# Designing a Nanobody Against a Pentapeptide Repeat Protein

Target, a pentapeptide repeat-containing protein from Oxynema, possibly one domain of it: MNKILGVTTTLLSSLCFAVDAGYAVNPNHLQQLLATNECRYCDLSGADLTGVDLREADLIGTNLRKAILDEADLTDANLTGADLQSASAIAANLFSAKLTNANLTAVNFHQAILVSTDLTGADLTGAILTEVTGLEEVR

Starting binder, a nanobody: QVQLVESGGGLVRTGGSLRLSCAASGSISSIRITKWYRQAPGLQREWIATIYRSGVAGYASSVEGRFTGSRENEETVYLYLNNLEPEDTAVYYCEVGLRDSREKYWGQGTQVTVSS

Folding the sequences together gives this model.
Amino acid sequence: MNKILGVTTTLLSSLCFAVDAGYAVNPNHLQQLLATNECRYCDLSGADLTGVDLREADLIGTNLRKAILDEADLTDANLTGADLQSASAIAANLFSAKLTNANLTAVNFHQAILVSTDLTGADLTGAILTEVTGLEEVR
Amino acid sequence: QVQLVESGGGLVRTGGSLRLSCAASGSISSIRITKWYRQAPGLQREWIATIYRSGVAGYASSVEGRFTGSRENEETVYLYLNNLEPEDTAVYYCEVGLRDSREKYWGQGTQVTVSS
């Protein structure tokens, strides 16, 4: 059987180090997010978004599985229906973010700020919620 | 060459208050995030607060309700310590991340001593 899959990945240039945003599986989607603050239904799985300013970002339905959002500022971001399974969000700022119906399974929220965060319908199974600010106000 | 200076420590009685300052100098970029830590004698360094550039803050359960972080300007962040107890005696450190960089900067610490 022909090994064609390896050929289609050679077009991905590693430009992830040009900014302090790190690596992503889909660097085009990462570039779109950083340039426009909008990435609906993108594939940002595995993206290193450590410390990135994502305030008011439109991330509806985005694949963020295993992404690193540590110390990212997601104030007022829209993550409705996003998939953050197994992502890291240590000390992330999620103040007033919308996580409605998001997959938050196994996310590390250690020290995250979840004040006024909309978690309606979100799946928090297996999430780490140690030292979270605002959790008592979350459903 | 960025220099980070903590100040505002001192000796206070139980129930007293202090205002710690974390100031960055030599920077062409503003503070993005400030984390406060403390280390009591013989103990491991403990995270106590995170303050974002917007002023949004999170706190360790041990200090929540008593300590308040705030951003003064692009180069200075305060931590207000209220209702201090002897268990708050420690060296207090700030760690600062600047905009446009993942570099972190630490100060040398400021001593807080709370007497009975």
């Amino acid at each position: 059987m022909n090994k064609i899959l390896g050929v289609t990945t050679t077009l991905l240039s590693s430009l992830c180090f040009a900014v302090d945003a790190g690596y992503a599986v889909n660097p085009n989607h990462l570039q779109q997010l950083l340039a426009t603050n909008e990435c609906r239904y993108c594939d940002l799985s595995g993206a290193d978004l450590t410390g990135v300013d994502l305030r008011e970002a439109d991330l509806i339905g985005t694949n963020l599985r295993k992404a690193i959002l540590d110390e990212a500022d997601l104030t007022d971001a829209n993550l409705t229906g996003a998939d953050l399974q197994s992502a890291s969000a240590i000390a992330a700022n999620l103040f007033s973010a919308k996580l409605t119906n998001a997959n938050l399974t196994a996310v590390n929220f250690h020290q995250a700020i979840l004040v006024s965060t909309d978690l309606t319908g979100a799946d928090l199974t297996g999430a780490i919620l140690t030292e979270v600010t605002g959790l008592e106000e979350v459903r | 060459q960025v220099q980070l200076v903590e100040s505002g420590g001192g000796l206070v009685r139980t129930g007293g208050s202090l205002r710690l300052s974390c100031a960055a100098s030599g920077s062409i970029s503003s503070i993005r995030i400030t984390k406060w830590y403390r280390q009591a004698p013989g103990l491991q360094r403990e995270w106590i607060a995170t303050i974002y550039r917007s002023g949004v803050a999170g706190y360790a359960s041990s200090v929540e309700g008593r300590f308040t972080g705030s951003r003064e300007n692009e180069e200075t962040v305060y931590l207000y310590l209220n209702n201090l107890e002897p268990e708050d005696t420690a060296v207090y450190y700030c760690e600062v991340g600047l905009r446009d960089s993942r570099e972190k900067y630490w100060g040398q610490g400021t001593q807080v001593t709370v007497s009975s």

Residues are numbered in order along each chain.

## The site

The binder faces a set of loops on the target. Much of this surface is acidic, with D48, D53, E71, D73 and E131. Beside the acids lies a less polar patch that includes A92, F95 and I113, with N93 among them. One basic residue, R55, sits nearby.

The starting binder meets this surface mostly through its three CDR loops. In CDR1, K35 forms a salt bridge with the target's E71, and I33 packs against the same residue. In CDR2, Y52 hydrogen-bonds to the target's backbone at several points, and V56 packs on N93, F95 and I113. The backbone of Y59 hydrogen-bonds to T133. In CDR3, K104 also pairs with E71, and R102 pairs with D48. Two spots look less comfortable: the binder's R53 lies near the target's R55, and its E95 lies near E71, like charge facing like.

Nothing here was measured in a lab: the structures are modelled, and each effect is called from how a structure prediction model scores the interface. Each round tests one or more substitutions on the parent, meaning the best design so far. A variant that ranks higher becomes the new parent.

## V to W at position 56

Can the variant with V to W at position 56 out-bind the parent?

Prediction: No, it falls far short, and the parent stays.

V56 sits in CDR2, where it packs on the target's N93, F95 and I113. The model cannot place W56 with confidence, so its new contacts can't be read. A likely reason is size: tryptophan is much larger than valine and may not fit the space valine fills.

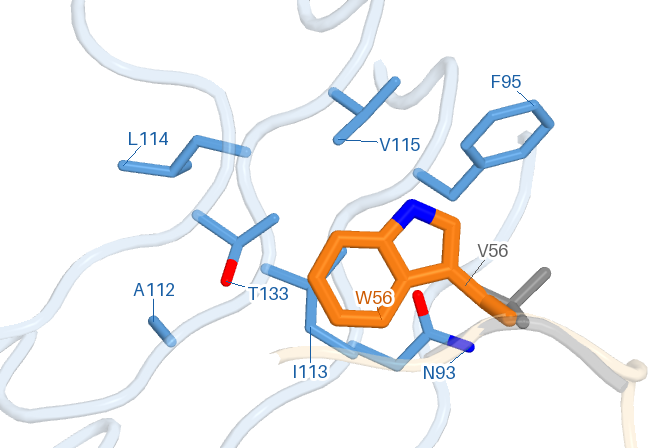
V to W at position 56, laid onto the earlier design's pose, with the old side chain in gray, the new one in orange and target residues including N93, F95 and I113 in blue. Here and below, any dashes link polar atoms that lie close in one sampled model; only those that persist from model to model count as bonds in the text.

## S to Q at position 54, V to Y at 56, G to N at 58

Describe the change in predicted affinity resulting from S to Q at position 54, V to Y at 56 and G to N at 58.

Prediction: Predicted affinity falls steeply, and the parent stays.

All three residues are in CDR2. In the parent, V56 does the packing, S54 only grazes the target's N93, and G58 lightly meets I113 and T133. The variant has no dependable modelled position. All three new side chains are larger than the old ones, so crowding is a plausible cause, but the round can't say which substitution matters most.

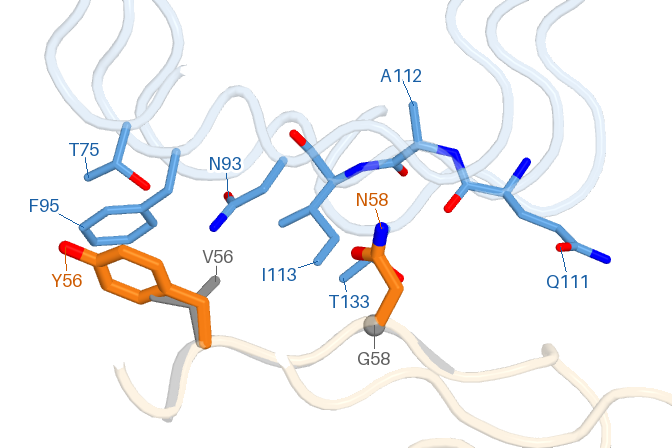
V to Y at position 56 and G to N at 58, laid onto the earlier design's pose, with target residues including N93, F95, I113 and T133.

## D to G at position 100

Does D to G at position 100 improve complementarity at the interface with the target?

Prediction: No, binding worsens by a wide margin, and the parent stays.

D100 is in CDR3, and its only contact is a faint one with the target's D20. Glycine removes a negative charge that sat near another negative charge, which might have been expected to help. The pose is again uncertain, and the contacts don't explain so large a drop.

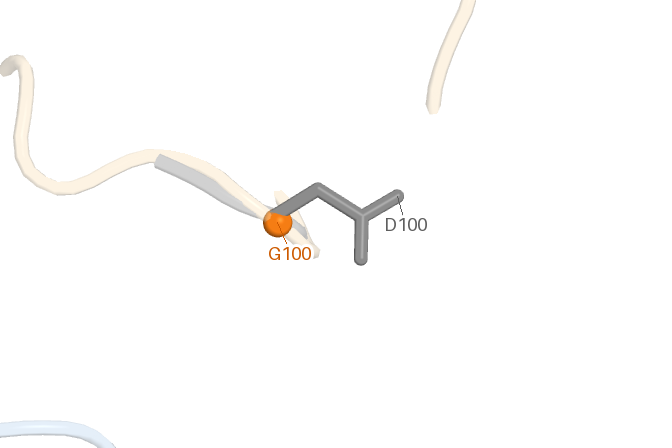
D to G at position 100, laid onto the earlier design's pose, with no target residue close enough to be drawn.

## V to W at position 56, Y to T at 59

Is the variant with V to W at position 56 and Y to T at 59 worth pursuing for binding?

Prediction: No, it binds much worse, and the parent stays.

V56 supplies packing on N93, F95 and I113, while Y59, also in CDR2, uses its backbone to hydrogen-bond to the target's T133. Neither new residue is placed reliably. W56 already ranked far behind on its own, and its bulk may again be the problem. What T59 adds can't be separated.

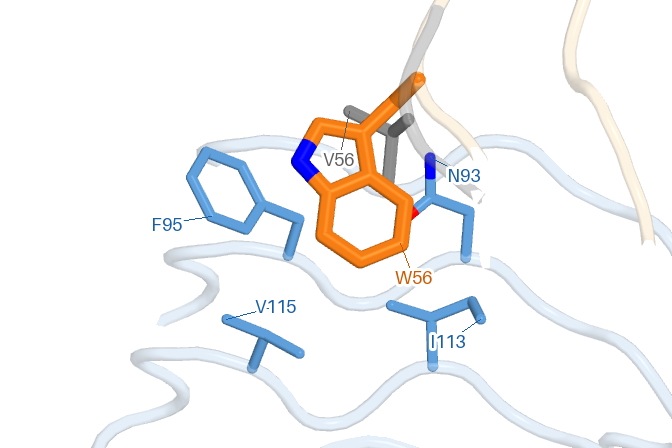
V to W at position 56, with target residues N93, F95, I113 and V115.

## V to P at position 56, A to V at 57

Does the pairing of V to P at position 56 with A to V at 57 reduce the binder's affinity for the target?

Prediction: No, it raises it, and both substitutions carry forward into the new parent.

P56 keeps the packing on the target's N93, F95 and I113, and V57 makes the same light contacts with I113 and T133 that A57 made. The visible gain is next door, where S54 now hydrogen-bonds to D73 and N93. Proline is compact and nonpolar, like valine, which probably lets it keep the old packing. The two substitutions came together, so neither can claim the improvement.

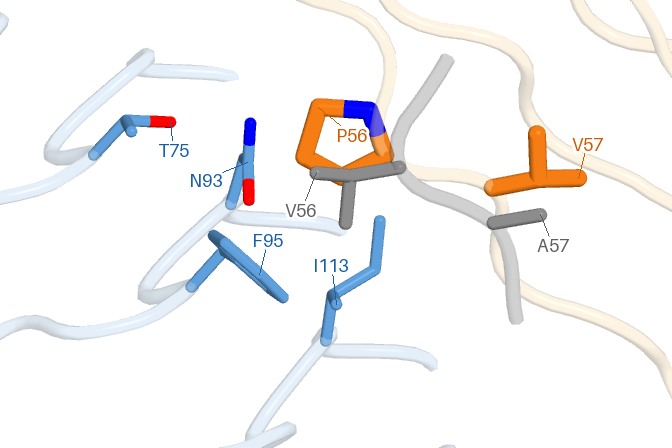
V to P at position 56 and A to V at 57, with target residues T75, N93, F95 and I113.

## R to Q at position 32, Y to F at 52, D to G at 100

Should the combination of R to Q at position 32, Y to F at 52 and D to G at 100 be considered a gain-of-binding variant?

Prediction: Yes, it gains binding, and all three substitutions carry forward.

In CDR1, R32 packed on the target's G51; Q32 touches G51, D53 and D73 only lightly. In CDR2, Y52 gives up its hydrogen bonds to the backbone of E71, A91 and N93. F52 keeps the packing on E71, D73, N93 and I113 and adds A92. Phenylalanine is aromatic but lacks tyrosine's hydroxyl, so retained packing may make up for the lost bonds. Position 100 has no steady target contact before or after. Glycine there ranked far worse alone in the starting design, so its effect may depend on its surroundings.

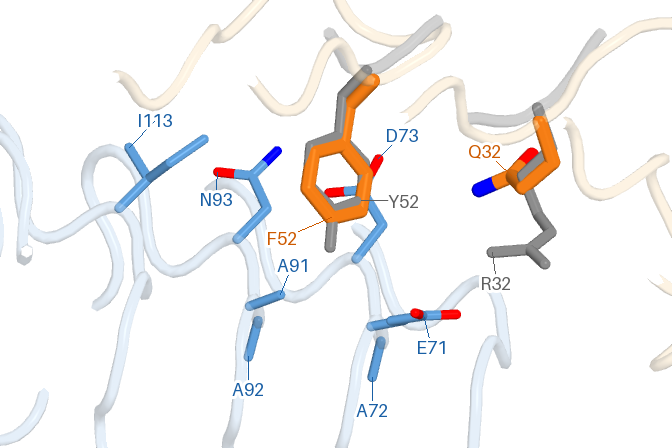
Y to F at position 52 and R to Q at 32, with target residues including E71, D73, A92, N93 and I113.

## P to R at position 56, R to Q at 99

Can the variant with P to R at position 56 and R to Q at 99 out-bind the parent?

Prediction: No, it falls far short, and the parent stays.

P56 packs on N93, F95 and I113. R99, in CDR3, sits near the target's R55, so glutamine there would relieve a clash of like charges. The model settles on no trustworthy placement for either new residue. Arginine is long and charged where proline was small and nonpolar, which may be what the patch rejects, though the two effects can't be pulled apart.

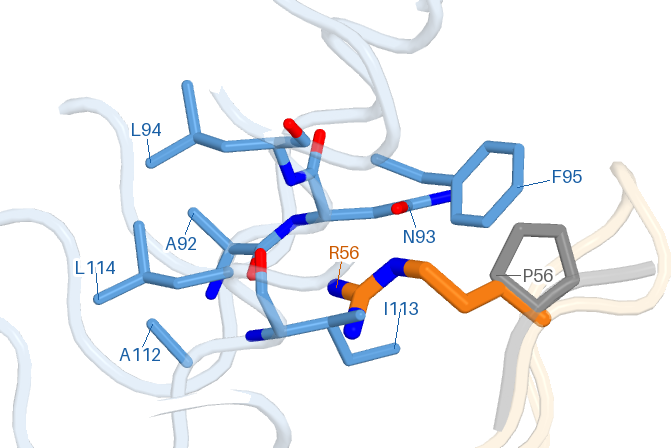
P to R at position 56, laid onto the earlier design's pose, with target residues including N93, F95 and I113.

## P to Y at position 56

Describe the change in predicted affinity resulting from P to Y at position 56.

Prediction: Predicted affinity falls steeply, and the parent stays.

This time the substitution stands alone. P56 has firm packing on the target's N93, F95 and I113; Y56 has no position the model trusts. Tyrosine's size is again the likeliest obstacle.

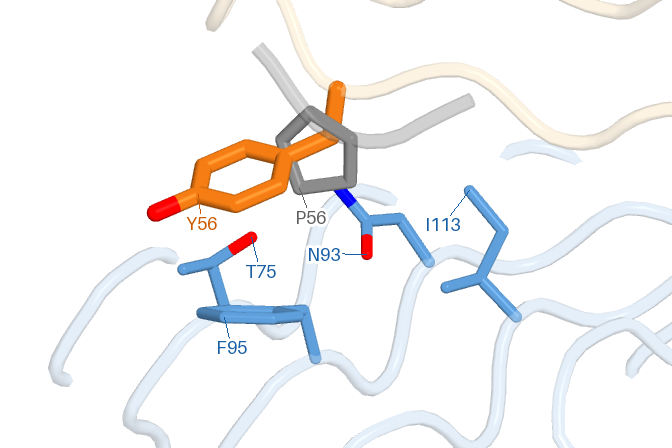
P to Y at position 56, with target residues T75, N93, F95 and I113.

## P to A at position 56

Does P to A at position 56 improve complementarity at the interface with the target?

Prediction: No, binding worsens by a wide margin, and the parent stays.

Here the contacts can be read. A56 faces the same three target residues, N93, F95 and I113, but only grazes them where P56 packed. Alanine is smaller than proline, so it probably leaves the patch underfilled.

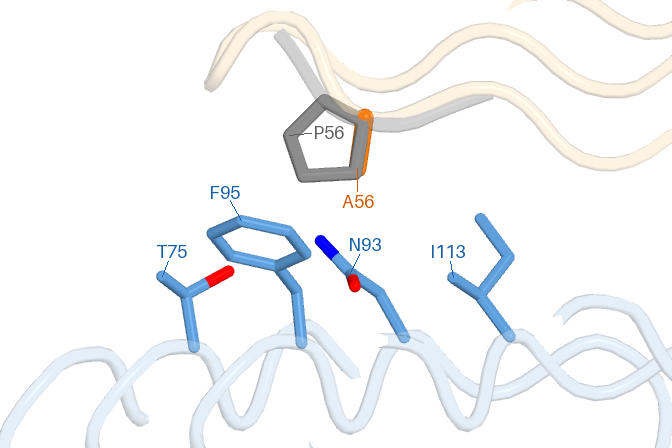
P to A at position 56, with target residues T75, N93, F95 and I113.

## K to Y at position 35, Y to T at 59

Is the variant with K to Y at position 35 and Y to T at 59 worth pursuing for binding?

Prediction: No, it binds much worse, and the parent stays.

K35, in CDR1, forms a salt bridge with the target's E71, and the backbone of Y59 hydrogen-bonds to T133. The variant's pose is too uncertain to show what replaces them. Tyrosine is uncharged and cannot pair with E71 as lysine does, which may account for part of the loss. The share due to T59 is unknown.

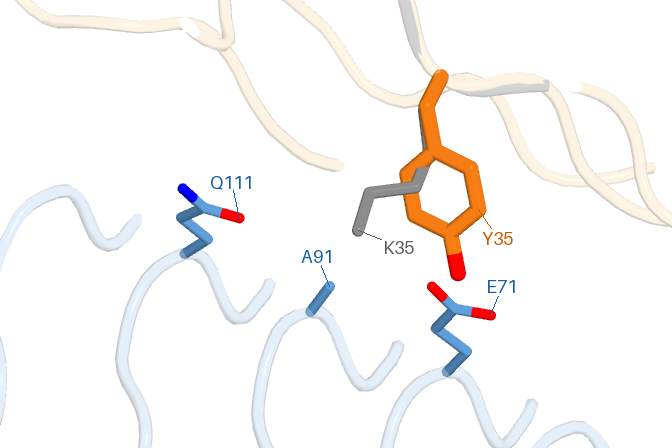
K to Y at position 35, laid onto the earlier design's pose, with target residues E71, A91 and Q111.

## Q to R at position 32, P to Y at 56, V to W at 57

Does the combination of Q to R at position 32, P to Y at 56 and V to W at 57 reduce the binder's affinity for the target?

Prediction: Yes, it reduces it greatly, and the parent stays.

Y56 now packs on the target's T75 and F95, losing N93 and I113. R32 and W57 make only light contacts, much like the residues they replace. Y59 gains packing on T133, but S54 loses its hydrogen bond to N93. Y56 alone already ranked far behind, so its bulk may weigh here too; the other two can't be judged separately.

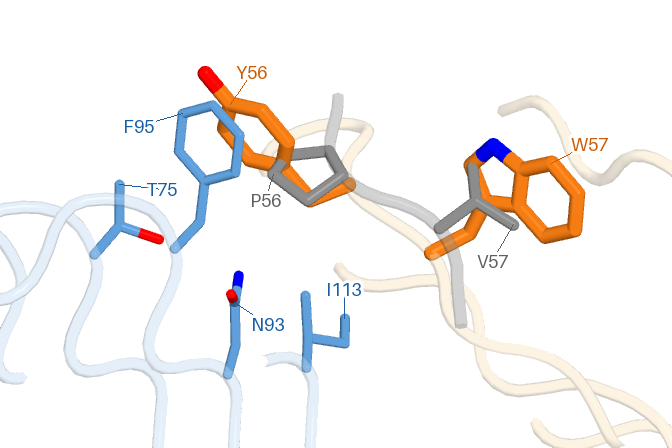
P to Y at position 56 and V to W at 57, with target residues T75, N93, F95 and I113.

## G to K at position 58

Should G to K at position 58 be considered a gain-of-binding variant?

Prediction: No, it loses binding heavily, and the parent stays.

On contacts alone this might look attractive. G58, in CDR2, barely meets I113 and T133, while K58 packs on the target's Q111 and hydrogen-bonds to T133 and to the backbone of E131. Q32 gains contacts as well. Yet W47 loses its packing on Q111, and S54 loses its hydrogen bonds to D73 and N93. Perhaps the long lysine side chain makes its own contacts at the expense of its neighbors'.

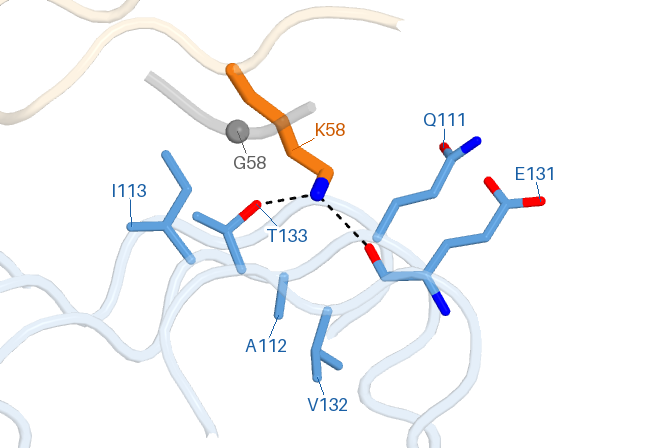
G to K at position 58, with target residues including Q111, I113, E131 and T133.

## I to T at position 28

Can the variant with I to T at position 28 out-bind the parent?

Prediction: Yes, it can, and the substitution carries forward.

Position 28 is in CDR1 and has no steady target contact with either residue. The changes appear elsewhere: Q32 now hydrogen-bonds to the backbone of the target's G51 and V52, and F52 adds packing on A72, while R102 loses a hydrogen bond to the backbone of D48. Any benefit from threonine is therefore probably indirect, and the contacts don't show how it arises.

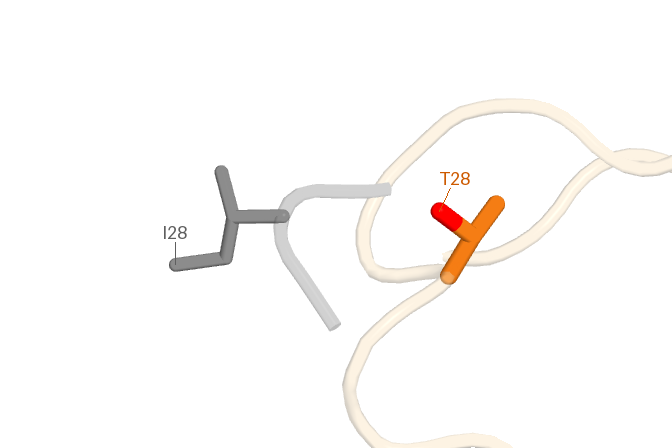
I to T at position 28, with the old binder laid onto the new pose and no target residue close enough to be drawn.

## F to H at position 52, Y to H at 59, R to S at 99

Describe the change in predicted affinity resulting from F to H at position 52, Y to H at 59 and R to S at 99.

Prediction: Predicted affinity falls steeply, and the parent stays.

H52 keeps packing on the target's E71 and N93 and hydrogen-bonds to the backbone of A91, but loses A72, D73, A92 and I113. H59 touches E131 and T133 lightly in place of the backbone hydrogen bond to T133. S99 only brushes D53, where R99 packed. Q32 and R102 lose hydrogen bonds too. Histidine is more polar than phenylalanine and serine is shorter than arginine, which may explain the thinner packing, but no single substitution can be blamed.

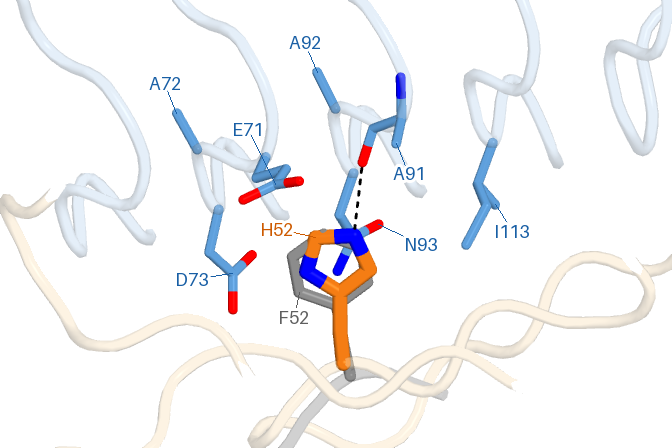
F to H at position 52, with target residues including E71, A72, D73, A92, N93 and I113.

## Q to I at position 32, R to H at 99

Does the pairing of Q to I at position 32 with R to H at 99 improve complementarity at the interface with the target?

Prediction: No, binding worsens, and the parent stays.

The drop is clear, though not among the large ones. Q32 hydrogen-bonds to the backbone of the target's G51 and V52; I32 packs on D53 instead. H99 packs on V52 and D53 and hydrogen-bonds to the backbone of D53, arguably more than R99 managed. Isoleucine's side chain cannot hydrogen-bond, so the loss at position 32 may outweigh the gain at 99.

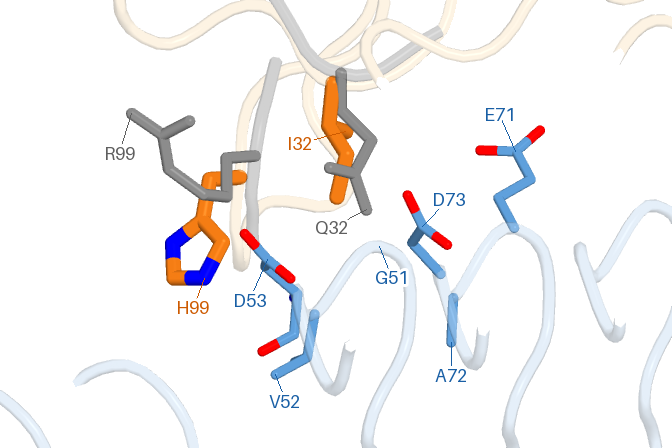
Q to I at position 32 and R to H at 99, with target residues G51, V52, D53, E71, A72 and D73.

## The final design

The best design overall is the parent left standing after I to T at position 28. It also carries R32Q, Y52F, V56P, A57V and D100G, and it is predicted to bind far better than the start.

Final binder: QVQLVESGGGLVRTGGSLRLSCAASGSTSSIQITKWYRQAPGLQREWIATIFRSGPVGYASSVEGRFTGSRENEETVYLYLNNLEPEDTAVYYCEVGLRGSREKYWGQGTQVTVSS

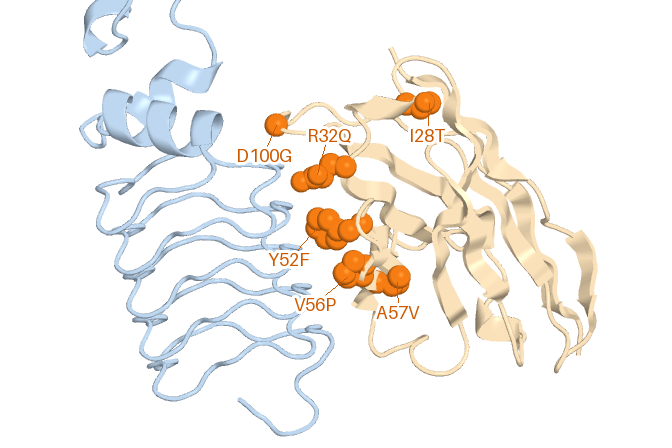
The whole final complex, with the target in pale blue, the binder in pale orange and the side chains that differ from the start as orange spheres.

## What this target wants from a binder

The clearest lesson is at position 56, against the target's N93, F95 and I113. The predictions favor a compact, nonpolar side chain that still fills the space, with proline the best seen. Alanine is too slight, and tryptophan, tyrosine and arginine all rank far behind, though arginine was tried only in company.

Next to it, position 58 favors glycine: lysine alone costs a great deal, and asparagine appeared only in a losing group. S54 is worth protecting for its hydrogen bonds to D73 and N93.

At position 52, a flat, nonpolar aromatic looks favorable. Phenylalanine arrived in a winning group and histidine in a losing one, so the evidence is suggestive. At position 32, glutamine suits the exposed backbone of G51 and V52, while arginine and isoleucine appeared only in losing groups.

The acidic surface favors basic partners. K35 and K104 pair with E71, and R102 pairs with D48. Only K35 was varied, and never alone. R99 packs on D53, and every replacement tried there came in a losing combination. The same holds for Y59, whose backbone bonds to T133.

Two positions call for humility. Threonine at 28 helps without touching the target, and glycine at 100 fails alone in the start yet belongs to the best design. The predictions favor avoiding bulk at 56 and 58, and distrusting any new contact that costs its neighbors theirs.